User: The target is a type 12 methyltransferase from Eubacteriales: MSFDQRAKTWDNDRRIKLAKIIATEIGNSLATNKELSAMEFGCGTGLISFNLYDKFKKITLIDSSKGMIDVLNAKIDEYKVSNMESLHLDITDENSLDIKFDVIYTSMVLHHIENTSSIINTFYKLLNEDGYLCIVDLDEEDGSFHKGHDDFHGHNGFNQEKLKDILIDAGFKAVESKTFYHGEKIVEDEKIDYSLFLMKSRK

The starting design is a 63-residue minibinder: QPMTKEEQIQYYIDNGMVEETIELLEENPEIANTPEIRIHLKVLKKAHADGDPKEAQKVLKSL

The predicted pose of the binder on its target:
Amino acid sequence: MSFDQRAKTWDNDRRIKLAKIIATEIGNSLATNKELSAMEFGCGTGLISFNLYDKFKKITLIDSSKGMIDVLNAKIDEYKVSNMESLHLDITDENSLDIKFDVIYTSMVLHHIENTSSIINTFYKLLNEDGYLCIVDLDEEDGSFHKGHDDFHGHNGFNQEKLKDILIDAGFKAVESKTFYHGEKIVEDEKIDYSLFLMKSRK
Amino acid sequence: QPMTKEEQIQYYIDNGMVEETIELLEENPEIANTPEIRIHLKVLKKAHADGDPKEAQKVLKSL
Repeated sequence: MSFDQRAKTWDNDRRIKLAKIIATEIGNSLATNKELSAMEFGCGTGLISFNLYDKFKKITLIDSSKGMIDVLNAKIDEYKVSNMESLHLDITDENSLDIKFDVIYTSMVLHHIENTSSIINTFYKLLNEDGYLCIVDLDEEDGSFHKGHDDFHGHNGFNQEKLKDILIDAGFKAVESKTFYHGEKIVEDEKIDYSLFLMKSRK
Repeated sequence: QPMTKEEQIQYYIDNGMVEETIELLEENPEIANTPEIRIHLKVLKKAHADGDPKEAQKVLKSL
């Protein structure tokens, strides 16, 4: 029996399952309550925040893609979630947002941003005093994760100690991180191992 | 061996084939009949009709 030459099968459950695992880790790492406001940077279709909105007063979901925001808004309406709102915005263009947040989280987005220090500085400015930044992203890898994506101009994951130094240089305190998930994905008919870390820090 | 419809959808998604994905999902509601998939499909069709290939590709990949 051989299945090594068959195309991958479409299975949306995998993406949803991973988002729940990530959201659970974020929720466990933070002292959340319904008096806190949160922002998700690079929210996509909102898979993470749909597992977290009951833990915050309000979540503002930000993405630079109109298509992602359109899907997100239709989901918010379909599921009648009253404390989530979206912004079609690229905050890498700095100073476009005059609201601050108690918590900022971002998942699987930061490695797509070329200037890591710049976006970390933006998060620092957007946080209220004693606010938390929570980053979930790929541990450093050899480039296999985005193999076949010729338009990828980001990072092959992060070295956690180097990223901590960037956060400290931006002014963050109590920077802690750990790898919490090991997974596999299929890229061009090959299984690629990867791992995810969560890095938490306070303003 | 012939591909299943789910294997064919994944092939189209992986290769950026927006029109083919739309057609296959519309022709096969038994595999595309959840609110999540209907929402994505509606947004994909609009992005494609608006002639915005970068956004259409992003929505396609979100399926």

How does it sit?

Model: All structures and binding changes here are computed, not measured in a lab. Binder helix 4 lies along a target helix, with Ile39 against target Val71, Ala74, Lys75 and Glu78. Binder helix 5 meets target Ser65 through Met68, while binder Ile9, Gln10, Leu25 and Ile37 gather around Trp10 in a target loop.

User: Label the Pro35Tyr, Glu55His variant as a gain, a loss or neutral for binding.

Model: A large predicted loss. Binder Pro35 originally touches target Glu78, and Glu55 hydrogen-bonds to target Ser65 and the backbone of Lys66 and Gly67. The variant has no reliable placement. Histidine may be a poor substitute for a carboxylate at the start of that target helix, but either mutation could be responsible.

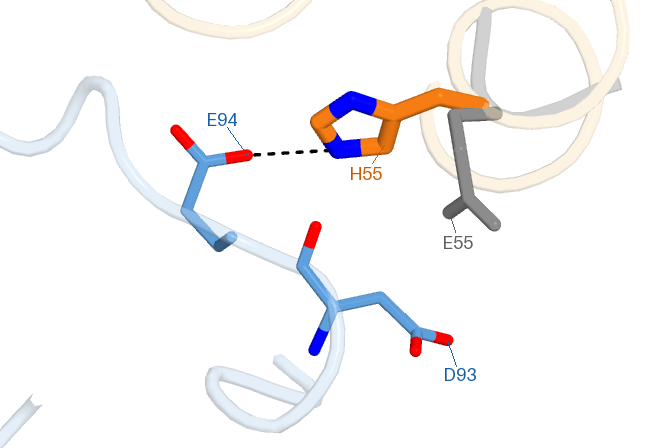
Glu55His near target Asp93 and Glu94, with the old binder laid onto the new pose, the old side chain gray, the new orange and target residues blue. The close-ups each come from a single predicted structure, whose polar contacts are dashed; the text follows the consensus of the predictions, so the two can differ.

User: My colleague thinks Glu7Arg with Asn33Asp binds more poorly than the starting design. Is that true?

Model: No, it is predicted to bind more strongly and becomes the current lead. In binder helix 1, Glu7 touches target Arg6, Ala7 and Thr9, forming a salt bridge with Arg6. Arg7 keeps only Thr9, while binder Glu6 gains packing against target Trp10. Position 33, in helix 3, has no lasting contact either way. These contacts do not readily explain the gain.

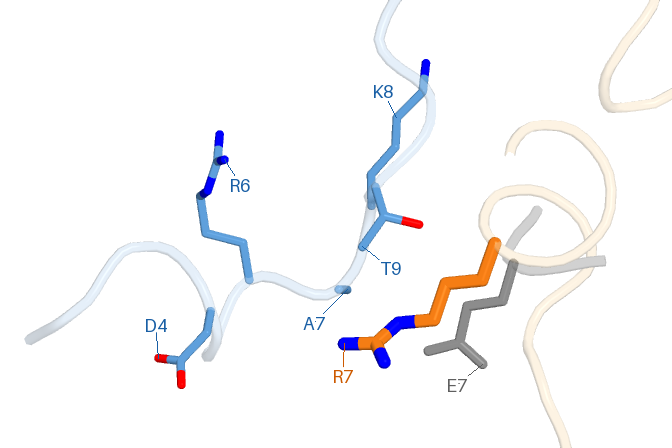
Glu7Arg beside target Asp4, Arg6, Ala7, Lys8 and Thr9.

User: Should Ala47His with Leu63Phe be considered a gain-of-binding variant?

Model: Yes, it gains predicted binding, and both mutations are kept. Unlike alanine, His47 in helix 4 reaches target Lys66 and Gly67 and hydrogen-bonds to Asp70, which also gains a salt bridge from binder Lys46. At the binder's tail, Phe63 adds packing against target Trp10, and its backbone bonds to target Asn12 and Arg15 instead of Trp10 and Arg15. Either ring could be helping.

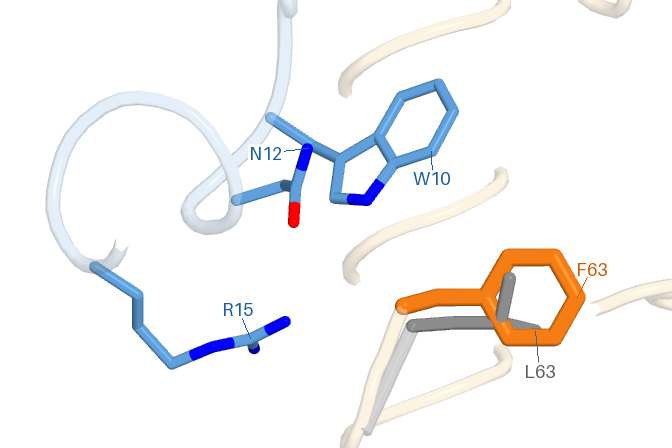
Leu63Phe beside target Trp10, Asn12 and Arg15.

User: Gain, loss or neutral for Glu6Pro with Ile39Val?

Model: A large computed loss, with no dependable pose. In the current lead, Glu6 rests against target Trp10, and Ile39 spans the target helix from Val71 to Glu78. Proline removes a backbone hydrogen-bond donor in helix 1 and valine shortens a central side chain, so both are plausible causes.

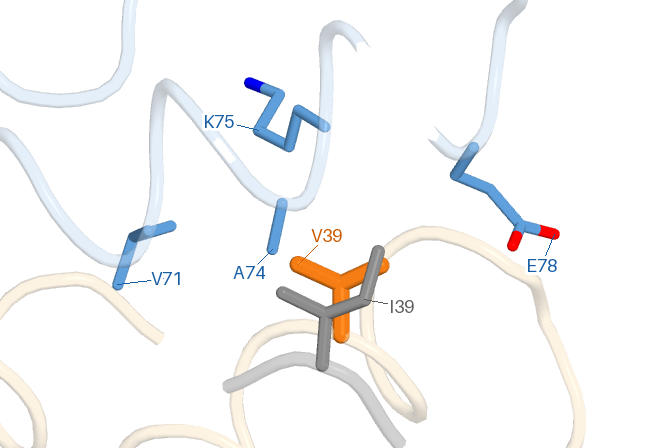
Ile39Val beside target Val71, Ala74, Lys75 and Glu78.

User: Is Glu36Leu with Val59Leu weaker than the current lead, as my colleague suspects?

Model: Yes, it is predicted to be much weaker. Leu36 in helix 4 still touches target Lys75 and adds Tyr79, but cannot form glutamate's salt bridge to Lys75. Leu59 in helix 5 reaches target Met68 as well as Gly67. Meanwhile, binder Lys46, Glu55 and Lys58 lose their links to target Asp70, Lys66 and Ser65, respectively. The added hydrophobic contact apparently fails to repay the lost polar bonds.

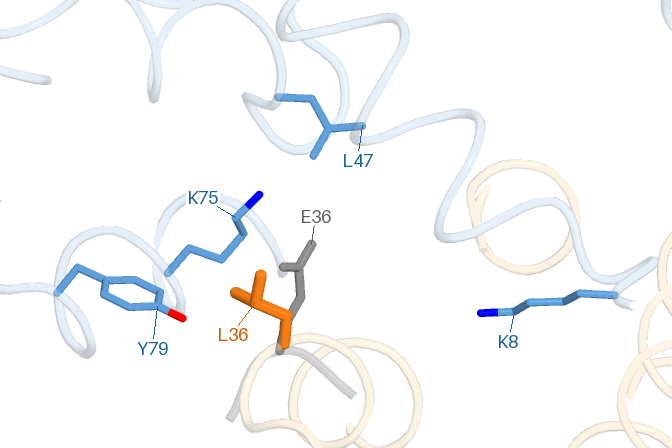
Glu36Leu with target Lys8, Leu47, Lys75 and Tyr79.

User: Does Asp33Ser with Phe63Tyr count as a gain?

Model: No, modelled binding falls sharply, and the binder's placement becomes uncertain. Binder Asp33 has no stable contact to lose, whereas Phe63 lies against target Trp10. That casts suspicion on tyrosine's added hydroxyl without isolating it.

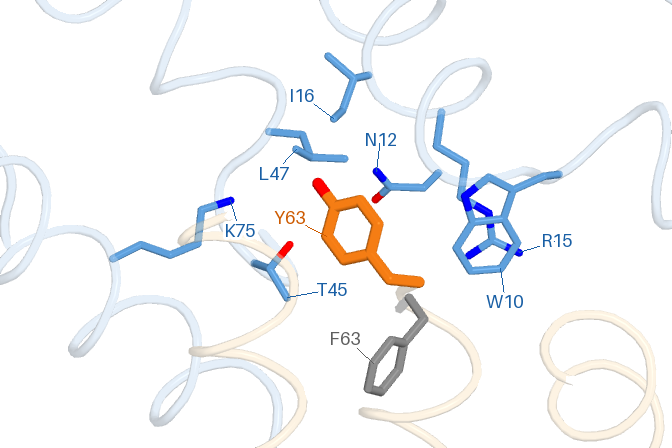
Phe63Tyr with target residues including Trp10, Asn12 and Arg15.

User: How would you label Gln10Asp with Phe63Pro?

Model: Neutral in the prediction, so the current lead stays. Binder Gln10 touches target Trp10 and bonds to the Asp11 backbone, whereas Asp10 touches target Ala7. Pro63 leaves target Trp10 for Arg15 and Leu47, with a backbone bond to Thr45. The binder shifts, bringing its Ile13, Leu25 and His40 against Trp10 as its Ile9 leaves, which may offset the losses.

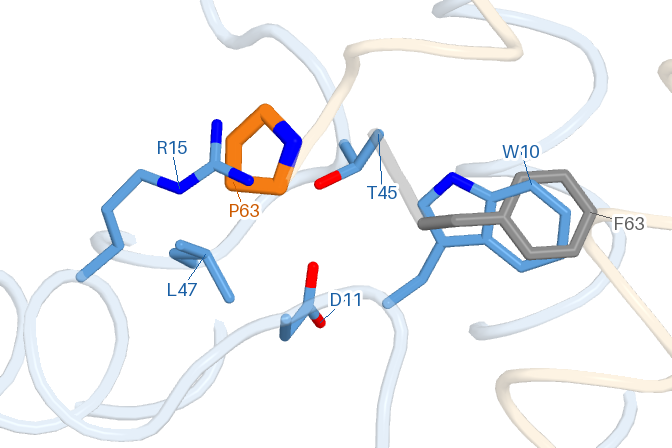
Phe63Pro with target Trp10, Asp11, Arg15, Thr45 and Leu47, the old binder laid onto the new pose.

User: My colleague expects Thr34Glu with Ile39Leu to bind more poorly. What is your opinion?

Model: The prediction agrees. Binder position 34, in a loop, has no persistent contact before or after. Leu39 keeps target Ala74, Lys75 and Glu78 but loses Val71, suggesting that isoleucine's branching fits better. Target Glu78 also trades its contact with binder Pro35 for a salt bridge with binder Arg38.

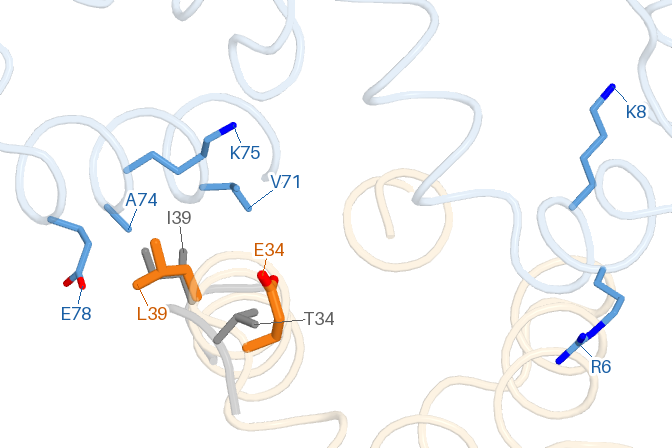
Ile39Leu and Thr34Glu with target Arg6, Lys8, Val71, Ala74, Lys75 and Glu78.

User: Is Asp33Glu with Val59Met a gain-of-binding variant?

Model: No, it loses heavily in predicted binding, and no trustworthy pose emerges. Binder Asp33 has no regular partner on the target, but Val59 sits against target Gly67. Glycine lets a neighboring helix approach closely, so methionine may be too long here.

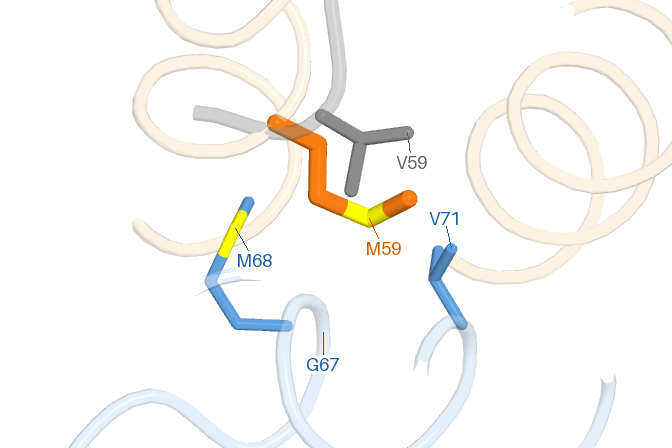
Val59Met beside target Gly67, Met68 and Val71.

User: Classify Ile39Lys with His40Trp as gain, loss or neutral.

Model: A large predicted loss, without a settled pose. Both original helix 4 residues touch target Val71. Lysine would put a positive charge into that packing near target Lys75, and tryptophan would need more room. Either could disrupt the fit.

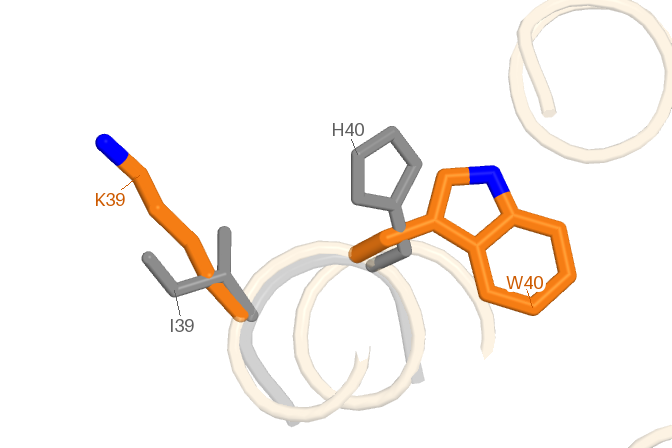
Ile39Lys and His40Trp, with the old binder laid onto the new pose.

User: Does His47Gln with Phe63Ile weaken binding, as my colleague believes?

Model: Yes, computed binding is weaker. Binder Ile63 preserves phenylalanine's contacts. Gln47 keeps the hydrogen bond to target Asp70 but loses the packing against Lys66 and Gly67, and binder Lys46 loses its salt bridge. This suggests that the histidine ring supplies more than a hydrogen bond, though Ile63 may share the blame.

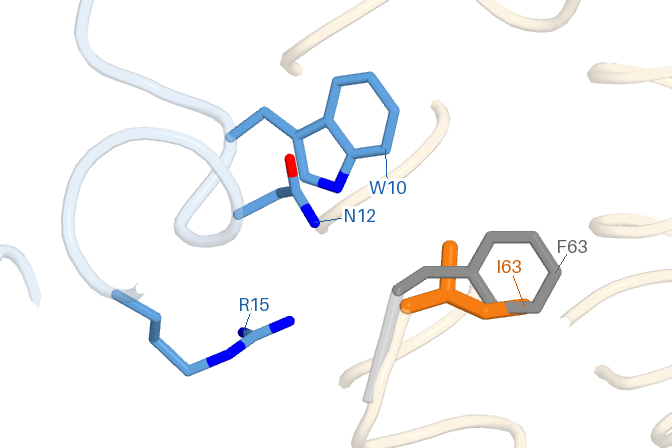
Phe63Ile beside target Trp10, Asn12 and Arg15.

User: Should I regard His40Gln with Lys58Leu as a gain?

Model: No, it is expected to bind far more weakly. In the current lead, His40 touches target Val71, and Lys58 in helix 5 touches target Ser65. The variant cannot be placed reliably, so its contacts cannot tell us which mutation matters.

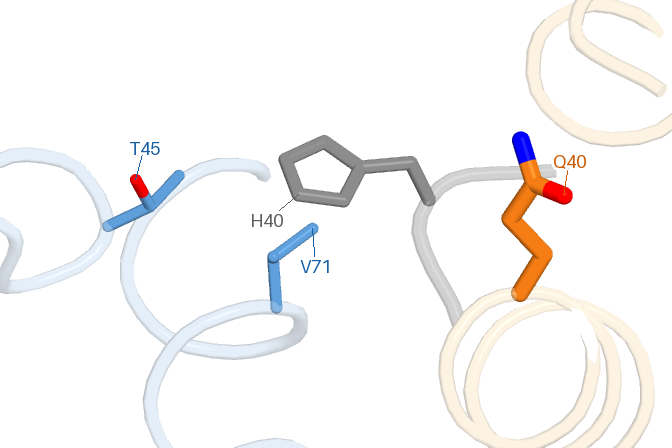
His40Gln beside target Thr45 and Val71.

User: Which label fits His40Tyr with His47Ile?

Model: A predicted loss. Binder Tyr40 retains target Val71 and adds packing and a hydrogen bond with Thr45. Ile47, however, only grazes target Gly67 and Asp70 and cannot replace histidine's hydrogen bond. The binder also loses the Lys46 salt bridge and Ser62's backbone bond to target Arg15. These losses seem to outweigh the new contact.

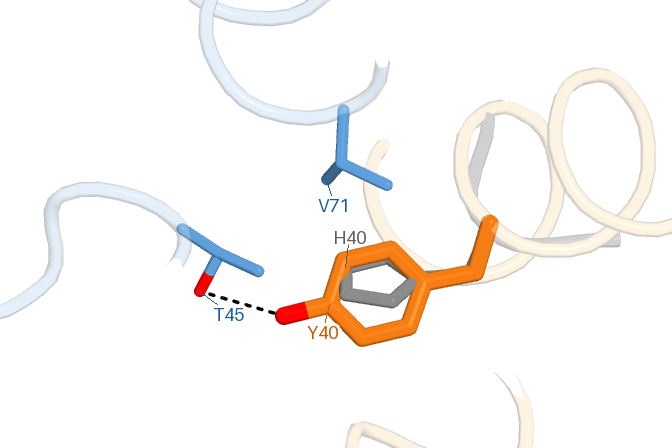
His40Tyr beside target Thr45 and Val71.

User: My colleague puts Gln10His with His47Ala below the current lead. Do you agree?

Model: Yes, far below in predicted binding. Binder His10 still touches target Trp10, bonding to its backbone instead of Asp11's. Ala47 gives up histidine's contacts with target Lys66, Gly67 and Asp70, and the Lys46 salt bridge disappears again. Position 47 looks the likelier cause.

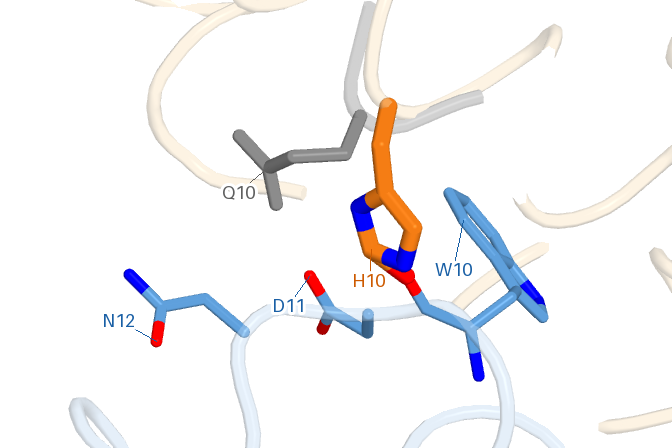
Gln10His beside target Trp10, Asp11 and Asn12.

User: Would Thr21Leu with Glu23Lys qualify as a gain?

Model: Yes, modelled binding improves, making this the current lead. Both positions are in binder helix 2, with no sustained target contact before or after. Elsewhere, binder Ile31 gains packing against target Trp10, and Glu55 against target Lys66. Binder Phe63 stops packing against Trp10, while Gln10 and Ser62 lose hydrogen bonds to target Asp11 and Arg15. The contacts leave the gain unexplained, though leucine's stronger helix preference or the charge change might act indirectly.

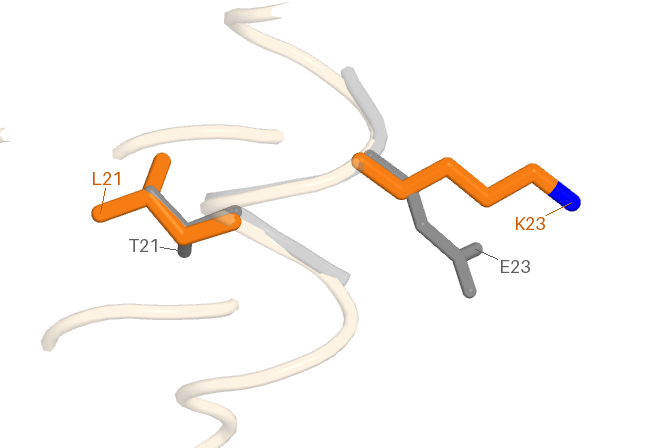
Thr21Leu and Glu23Lys, with no target residue near enough to draw.

User: Gain, loss or neutral for Ile13Lys with Phe63Tyr?

Model: A large predicted loss. Binder Ile13 in helix 1 brushes target Trp10, and Phe63's backbone bonds to it. Both replacements merely graze target Asp11. The pose moves, costing binder Glu6 its backbone bond to Trp10, and Gln10 its packing against target Lys8 and Thr9. Either mutation may unsettle the hold on this loop.

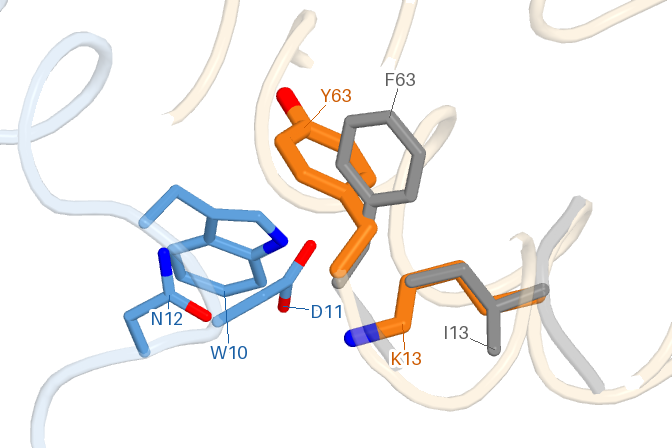
Phe63Tyr and Ile13Lys with target Trp10, Asp11 and Asn12.

User: Which design comes out best overall?

Model: The one carrying Glu7Arg, Thr21Leu, Glu23Lys, Asn33Asp, Ala47His and Leu63Phe: QPMTKERQIQYYIDNGMVEELIKLLEENPEIADTPEIRIHLKVLKKHHADGDPKEAQKVLKSF

It is predicted to bind far better than the start, with a confidently modelled interface.

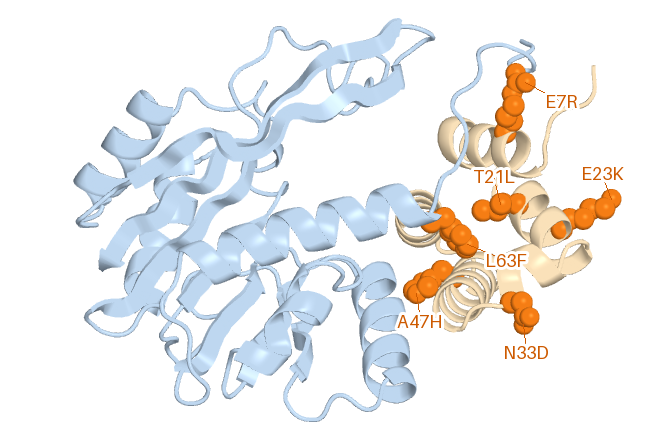
The final complex, with the target pale blue, the binder pale orange and side chains that differ from the start as orange spheres.

User: What does this target want from a binder?

Model: Because the mutations come in pairs, preferences at single positions are inferences. Along the target helix, the predictions favor binder Ile39 as a branched hydrophobic center, with His40 and Val43 against target Val71. Polar partners flank it: binder Glu36 for target Lys75, binder Lys46 and His47 for target Asp70, and binder Glu55 for target Ser65 and the adjoining backbone. A compact Val59 suits target Gly67.

Around target Trp10, they favor a hydrophobic pocket of binder Ile9, Ile31 and Ile37, supported by Gln10 and backbone bonds from Glu6 and Phe63. Binder Arg7 ends up against target Asp4, Gln5 and Thr9, while Leu21, Lys23 and Asp33 are retained without a direct role.

The predictions argue against replacing binder Ile39, His40 or His47, enlarging Val59, removing the acids at 36 and 55, or putting tyrosine at 63. An added contact is no sure benefit when existing packing or polar bonds are lost with it.